# Reading an antibody interface on Cas1

A leucine projects from a short loop of the bacterial CRISPR-associated endonuclease Cas1, placing a greasy side chain beside a charged lysine. The binder, an antibody Fv, meets this pair with both chains.

Target sequence: MIKRIVEVSQAGTFLSVKLGQLVVRRDGQAVGQVPCEDIGVLLVDHTGVTYTHSVLTTLLEHGAAVVICNGQHHPAGMLMPMEGNSVQT

Starting binder: VH: QVQLQESGPGLVKPSQTLSLTCTVSGYSITSRSAWNWIRQHPGKGLEWIGYISYSGRTRYNPSLKSRVTISRDTSKNQFSLKLSSVTAADTAVYYCARAEGLTIYWGQGTLVTVSS VL: DVVMTQSPLSLPVTLGQPASISCRSSQSLSGSDAGYSLEWFQQRPGQSPRLLIYGVSNRASGVPDRFSGSGSGTDFTLKISRVEAEDVGVYYCYQNAYSPETFGQGTKLEIK

Predicted structure:
Amino acid sequence: MIKRIVEVSQAGTFLSVKLGQLVVRRDGQAVGQVPCEDIGVLLVDHTGVTYTHSVLTTLLEHGAAVVICNGQHHPAGMLMPMEGNSVQT
Amino acid sequence: QVQLQESGPGLVKPSQTLSLTCTVSGYSITSRSAWNWIRQHPGKGLEWIGYISYSGRTRYNPSLKSRVTISRDTSKNQFSLKLSSVTAADTAVYYCARAEGLTIYWGQGTLVTVSS
Amino acid sequence: DVVMTQSPLSLPVTLGQPASISCRSSQSLSGSDAGYSLEWFQQRPGQSPRLLIYGVSNRASGVPDRFSGSGSGTDFTLKISRVEAEDVGVYYCYQNAYSPETFGQGTKLEIK
């Protein structure tokens, strides 16, 4: 299975997890969802994007990375899983 | 259109394994979703147990992780819950569920009583 | 785990009167003004729970405007401006700001 890079780059975007789905809200409205399993990298490329702690822990526990970009759209840092990835096939 | 239906024994003796199956119709369990178990204790709130993803990966509530196994049978379009070493504290209505956006699609729920 | 504590657990209400249900979280659910991960579910007798309020104060589709939510930080409230017979059931608060997702104990609303 090919993991996706999910880029979130619009102000007013709020991310949360509900029952295994990353829920994308913009300006209070749910505008989409992505199964957390699909995500290999969450790229946060706008300082106006917010997210819950659960987004971070859920993605990291799925073996995903989270990349935070600065105001010039360059990667400023990355969150990586503390435990090594294991394949559960 | 999508329907989830729980099935399994309504009475389980202490120390045994609780085993439930969710049959899904109108939607394939291999389609892009996560397939969840949630339980409702008498006089207490709802508790998320865990899920199995459309590709078969699992995630469990840490408080139950040592006793829980969620599995699936894609040929029957079913996913199942096993909870080992049950006690009276595991008496609850058990639901299977999936999320789509903000909406949760719930099964009807099945009461499982743990009693000698 | 984040503990969600509801008050009251049983709420007898006269038809047509207002009702108020309180929910307190053991950790703050607000990290920014952009979003709160506090929701309310309604479970009518014999039915599965359904989403009533999301993001503290936004009514889900099809939810009558007599339902409203408010709160911040650790303290949240669901209000029904005039209770109707169809409002009988159990109401749960829910958070998905922290893993695992957790629910309150429920508040049983009854017509007295």

All structures and outcomes here are computed, not measured, and real binding may differ. H: and L: mark the binder's heavy and light chains, each numbered sequentially; unprefixed residues belong to Cas1. Each candidate is compared with the parent, the best design so far, and its mutations carry forward only if it replaces that parent.

## H:serine 33 to arginine, H:isoleucine 104 to leucine

H:Ser33 hydrogen-bonds to Gln21, and H:Ile104 rests against Lys18 and Leu19. What would you expect these mutations to do to binding?

Probably weaken it. H:Leu104 keeps both contacts, while H:Arg33 trades the hydrogen bond for packing against Gln21 and Gln33. H:Arg59 also loses Thr58, so lost polar contacts may be responsible.

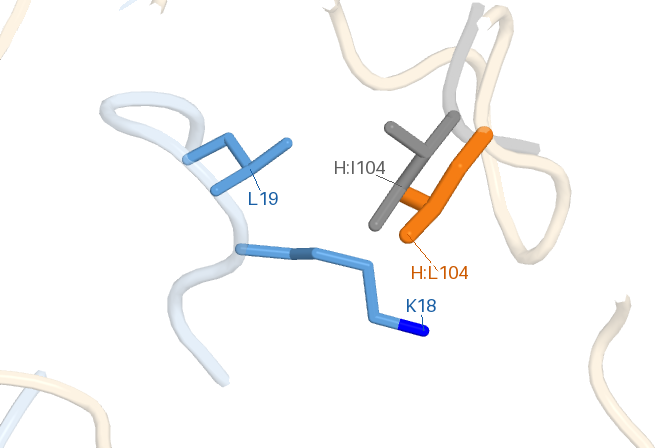
H:isoleucine 104 to leucine, with the old side chain gray, the new one orange, and target residues Lys18 and Leu19 blue. Only one of the repeated predictions is pictured each time, with dashes for its possible hydrogen bonds; the discussion ignores those that don't recur across predictions.

## H:tyrosine 51 to tryptophan, H:glycine 101 to serine, L:serine 37 to aspartate

H:Tyr51 touches Leu19 and Gly20 and hydrogen-bonds to His62. The H:Gly101 backbone bonds to Gln33, and L:Ser37 grazes Phe14, Ser16 and Thr52. Could these mutations cost the binder some grip?

Yes, the predicted grip loosens sharply. The binder cannot be placed reliably, so crowding by the larger side chains is only a guess.

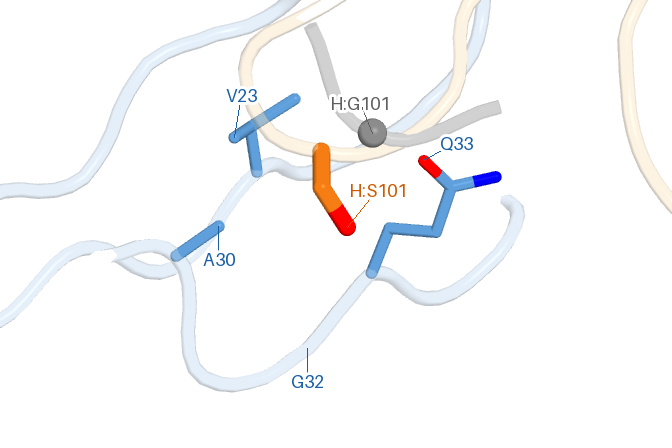
H:glycine 101 to serine, near Val23, Ala30 and Gln33.

## H:serine 55 to arginine, H:arginine 98 to glutamine, L:asparagine 96 to glutamine

H:Ser55 hydrogen-bonds to Glu37 and L:Asn96 to the Val17 backbone, while H:Arg98 brushes Leu19. If the parent acquires these mutations, which way would binding move?

Steeply downward, most likely. No dependable arrangement emerges to show which mutation matters.

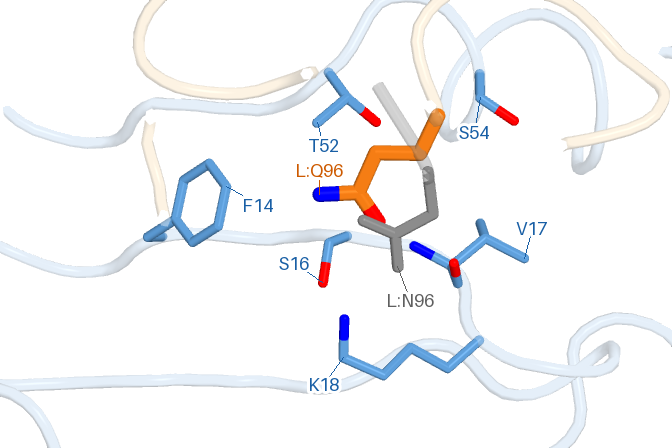
L:asparagine 96 to glutamine, near Ser16, Val17 and Lys18.

## H:arginine 59 to lysine, L:serine 37 to alanine

H:Arg59 hydrogen-bonds to Thr58 and forms a salt bridge with Glu61; L:Ser37 skims Phe14, Ser16 and Thr52. Does this candidate bind more tightly than the parent?

No, it is predicted to bind about as tightly, and the parent stays. Lysine, also positive, preserves both polar interactions, and alanine remains marginal, which probably explains the tie.

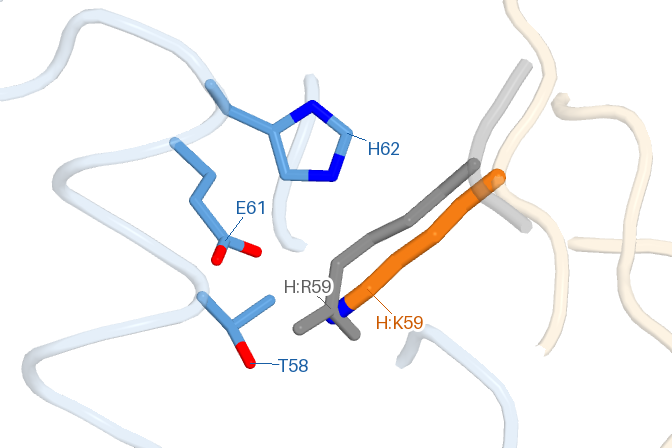
H:arginine 59 to lysine, with Thr58, Glu61 and His62.

## H:alanine 34 to tyrosine, H:serine 55 to valine, H:threonine 58 to asparagine

H:Ala34 lightly touches Leu19, Gly20 and Gln21, H:Ser55 bonds to Glu37, and H:Thr58 has no lasting contact. What, if anything, should happen to binding?

It probably weakens greatly. The modelled complex is too uncertain to read, though tyrosine may overfill its space, and valine lacks the hydroxyl that meets Glu37.

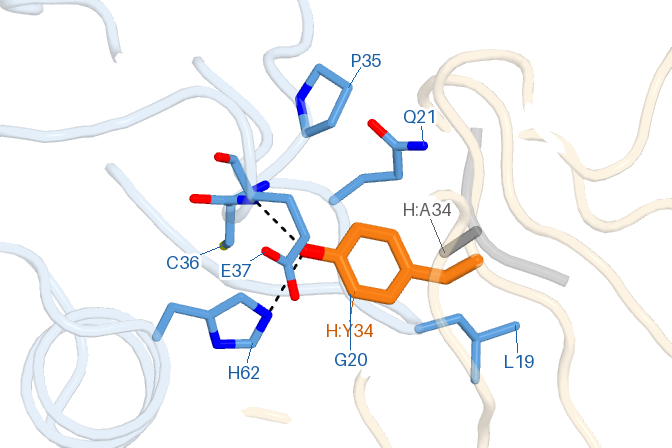
H:alanine 34 to tyrosine, near Leu19, Gly20, Gln21 and Pro35.

## H:alanine 34 to valine, H:alanine 99 to proline, L:alanine 34 to glycine

H:Ala34 grazes the Leu19 loop, H:Ala99 lies against Lys18 and Leu19, and L:Ala34 brushes Phe14 and Thr50. Could the grip suffer?

No, the predicted grip tightens, and this candidate becomes the parent. H:Val34 nestles against Gly20, Gln21 and Pro35. H:Pro99 adds packing and a backbone hydrogen bond to Gln21, while L:Gly34 makes no lasting contact. Modest extra bulk plausibly fills gaps around the loop, although no mutation is tested alone.

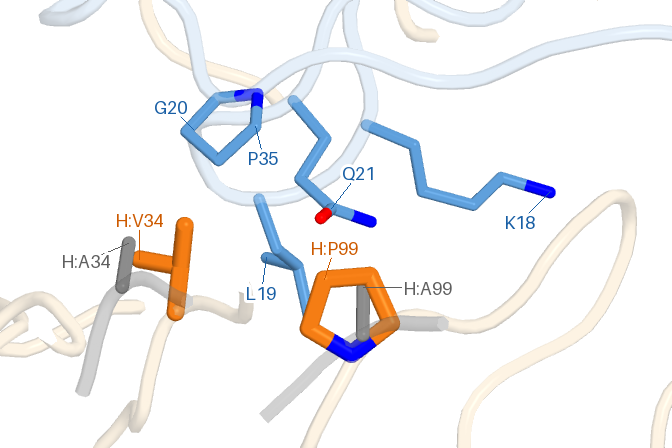
H:alanine 99 to proline and H:alanine 34 to valine, with Lys18 through Gln21 and Pro35.

## H:arginine 32 to glycine, H:proline 99 to valine, L:tyrosine 98 to phenylalanine

H:Arg32 pairs with Asp38 and touches Pro35, close to the like-charged Arg4. H:Pro99 meets Lys18, Leu19 and Gln21; L:Tyr98 meets His53. Which way would binding move?

Far downward, most likely. H:Val99 makes backbone bonds to Gln21 and Gln33, and L:Phe98 retains His53, but H:Gly32 lets go of the target. The lost salt bridge is one plausible cause.

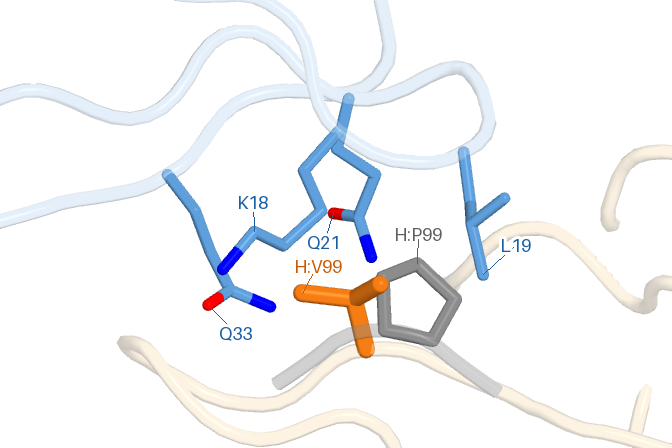
H:proline 99 to valine, with Lys18, Leu19, Gln21 and Gln33.

## H:valine 34 to alanine, L:tyrosine 98 to phenylalanine

H:Val34 fits against Gly20, Gln21 and Pro35, and L:Tyr98 against His53. Does this candidate bind more tightly?

No, much less tightly, by prediction. Alanine only skims the loop, while phenylalanine keeps His53. Lost packing seems the likely reason, but the previous candidate also lacks the tyrosine hydroxyl, which may matter too.

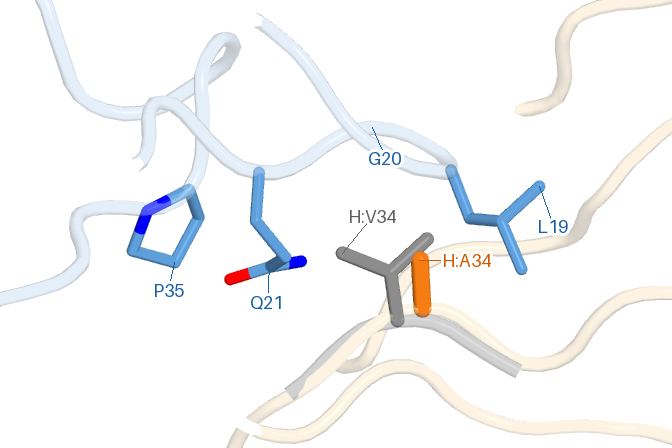
H:valine 34 to alanine, with Gly20, Gln21 and Pro35.

## H:serine 31 to glycine, H:threonine 103 to aspartate, L:aspartate 33 to glycine

H:Ser31 has no regular target partner, H:Thr103 grazes Lys18, and L:Asp33 grazes Thr50. What would you expect these mutations to do to binding?

Probably strengthen it, and all three carry forward. Their own contacts stay as they are, but L:Ser32 now leans on Tyr51. Glycine may let that light-chain loop settle, and H:Asp103 may complement the charge of Lys18.

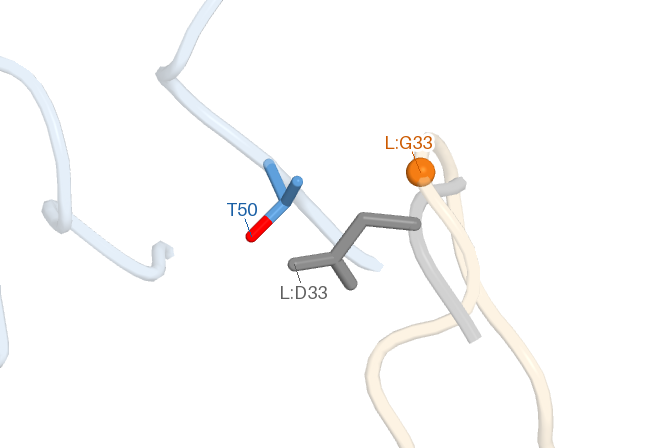
L:aspartate 33 to glycine, beside Thr50.

## H:tyrosine 54 to glutamine, L:alanine 97 to valine, L:glutamate 101 to methionine

H:Tyr54 covers Pro35 and bonds to Asp38. L:Ala97 makes backbone bonds with His53 and Ser54, while L:Glu101 touches Lys18 and bonds to the Leu19 backbone. Could the binder lose grip?

Yes, the modelled grip loosens. H:Gln54 keeps its hydrogen bond without the ring's packing. L:Val97 gains Thr52 but loses His53, and L:Met101 retains only packing against Leu19. These losses probably add up.

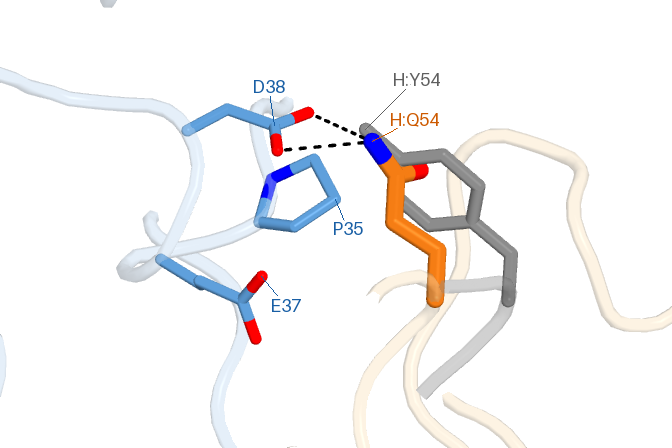
H:tyrosine 54 to glutamine, with Pro35, Glu37 and Asp38.

## H:arginine 59 to lysine, L:tyrosine 36 to lysine

H:Arg59 pairs with Glu61, and L:Tyr36 just reaches Phe14. With both mutations, where would binding go?

Upward, most likely, making this the new parent. The lysines keep those contacts, while nearby L:Ser32 moves from Tyr51 to the His53 backbone and L:Gly33 bonds to the Tyr51 backbone. Since the earlier H:Lys59 candidate ties with its parent, this light-chain rearrangement is the likelier explanation.

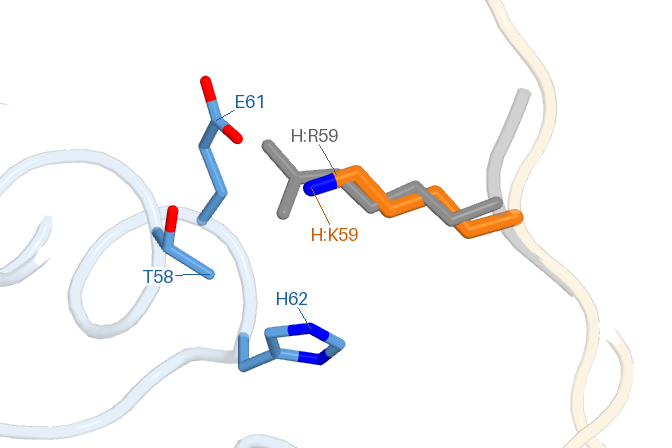
H:arginine 59 to lysine, beside Thr58, Glu61 and His62.

## H:serine 55 to glycine, L:glycine 55 to phenylalanine

H:Ser55 hydrogen-bonds to Glu37, and L:Gly55 brushes Arg25. Does this candidate bind more tightly than the parent?

No, its computed binding is much weaker. H:Gly55 reaches Glu37 through its backbone, L:Phe55 presses against Phe14 and Arg25, and H:Pro99 loses Lys18. These contacts do not readily explain so large a drop.

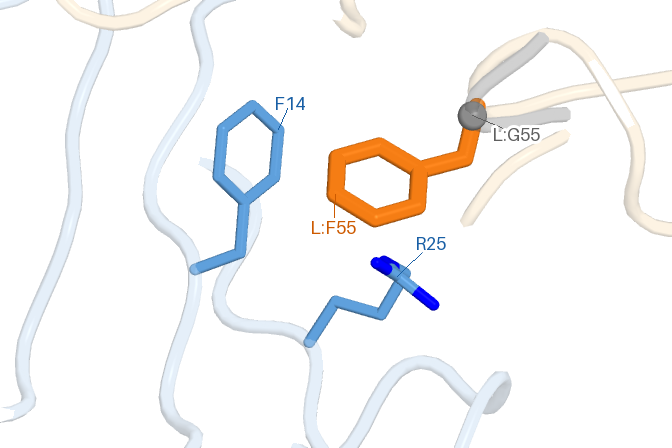
L:glycine 55 to phenylalanine, with Phe14 and Arg25.

## H:serine 53 to arginine, H:glycine 101 to tyrosine, H:leucine 102 to arginine

H:Ser53 bonds to Glu37. The H:Gly101 and H:Leu102 backbones bond to Gln33 and Lys18, and the leucine lies against Arg25, Gln29 and Ala30. What effect on binding would you expect?

Probably a severe weakening. No trustworthy complex results; excess bulk and positive charge near Lys18 and Arg25 are possible causes.

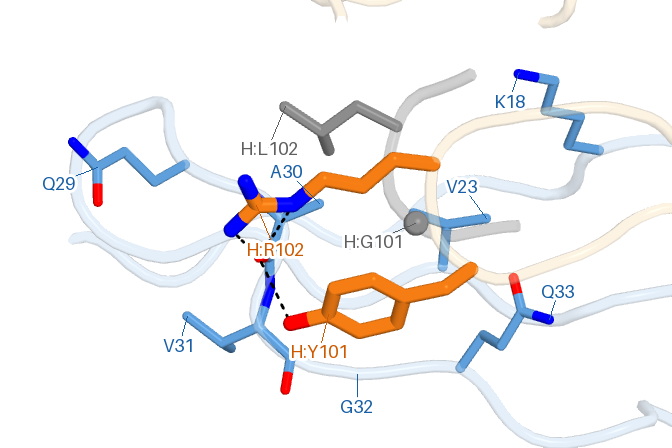
H:glycine 101 to tyrosine and H:leucine 102 to arginine, near Lys18, Gln29, Ala30 and Gln33.

## H:valine 34 to serine, L:tyrosine 54 to histidine, L:tyrosine 98 to glutamine

H:Val34 contacts Gly20 and Pro35, L:Tyr54 contacts Arg25 and Gly28, and L:Tyr98 contacts His53. Could these mutations cost some grip?

Yes, the grip is expected to loosen. H:Ser34 and L:His54 bond to the backbones of Leu19 and Gly28, but L:Gln98 merely grazes Ser54. The new bonds apparently fail to repay the lost packing.

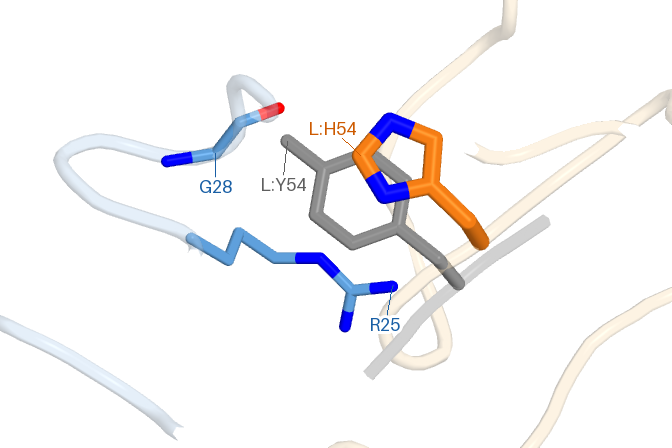
L:tyrosine 54 to histidine, with Arg25 and Gly28.

## H:tyrosine 54 to asparagine, H:alanine 97 to tyrosine

H:Tyr54 covers Pro35 and Asp38, and H:Ala97 skims Leu19. If the parent acquires these mutations, which way would binding move?

Sharply downward, most likely. H:Asn54 keeps only the hydrogen bond to Asp38. H:Tyr97 presses on Leu19 while H:Asn36 loses its bond and H:Ile38 its packing there, which suggests crowding.

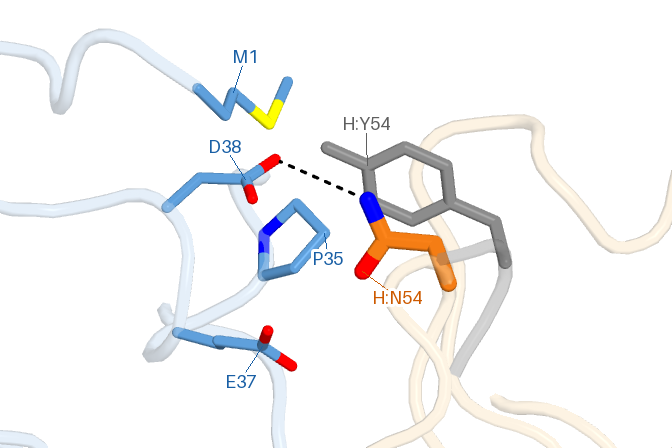
H:tyrosine 54 to asparagine, with Pro35, Glu37 and Asp38.

## H:asparagine 36 to tryptophan, H:lysine 59 to glutamine, L:alanine 97 to tyrosine

H:Asn36 holds Leu19, H:Lys59 pairs with Glu61, and L:Ala97 makes a backbone bond with Ser54. Does this candidate bind more tightly?

No, far less tightly in the prediction. H:Trp36 keeps Leu19 and L:Tyr97 adds Thr52 and His53, but the salt bridge disappears, along with packing by H:Val34 and H:Ile38. Lost charge and crowding may both contribute.

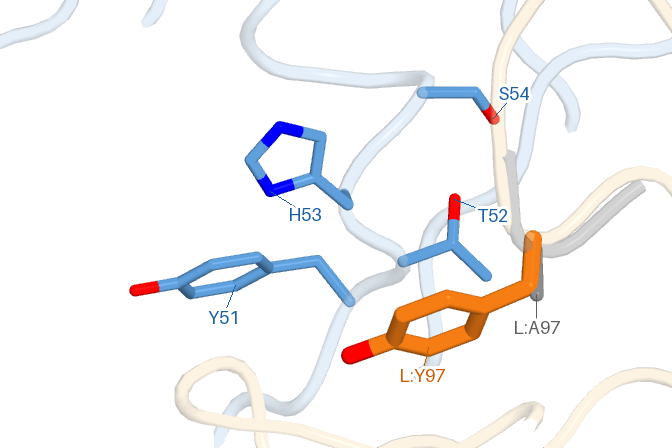
L:alanine 97 to tyrosine, with Thr52, His53 and Ser54.

## What the predictions favor

The best design combines H:Gly31, H:Val34, H:Lys59, H:Pro99, H:Asp103, L:Gly33, L:Gly34 and L:Lys36, and is predicted to bind far better than the starting binder.

Its sequence: VH: QVQLQESGPGLVKPSQTLSLTCTVSGYSITGRSVWNWIRQHPGKGLEWIGYISYSGRTKYNPSLKSRVTISRDTSKNQFSLKLSSVTAADTAVYYCARPEGLDIYWGQGTLVTVSS VL: DVVMTQSPLSLPVTLGQPASISCRSSQSLSGSGGGKSLEWFQQRPGQSPRLLIYGVSNRASGVPDRFSGSGSGTDFTLKISRVEAEDVGVYYCYQNAYSPETFGQGTKLEIK

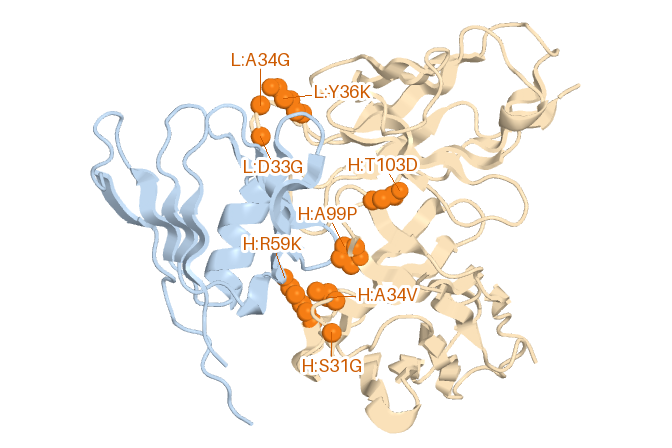
The whole complex, with Cas1 pale blue, the binder pale orange and side chains that differ from the start as orange spheres.

Because the mutations come in groups, lessons about single positions are inferences. The predictions favor a snug nonpolar enclosure for the Leu19 loop, built from H:Val34, H:Ile38, H:Trp48, H:Pro99 and H:Ile104, with H:Asn36 and L:Glu101 bonding to its backbone.

Around that core, they favor opposite charges: L:Glu39 for Lys18, H:Arg32 for Asp38, and lysine or arginine at H:59 for Glu61. Small hydroxyl side chains at H:53 and H:55 suit Glu37, tyrosines at H:54, L:54 and L:98 supply broad packing, and a flexible loop around L:33 appears to suit the backbone of Tyr51 and His53.

They disfavor bulky replacements around Leu19 or at H:101, trimming away packing side chains, and giving up salt bridges, even when new contacts appear elsewhere.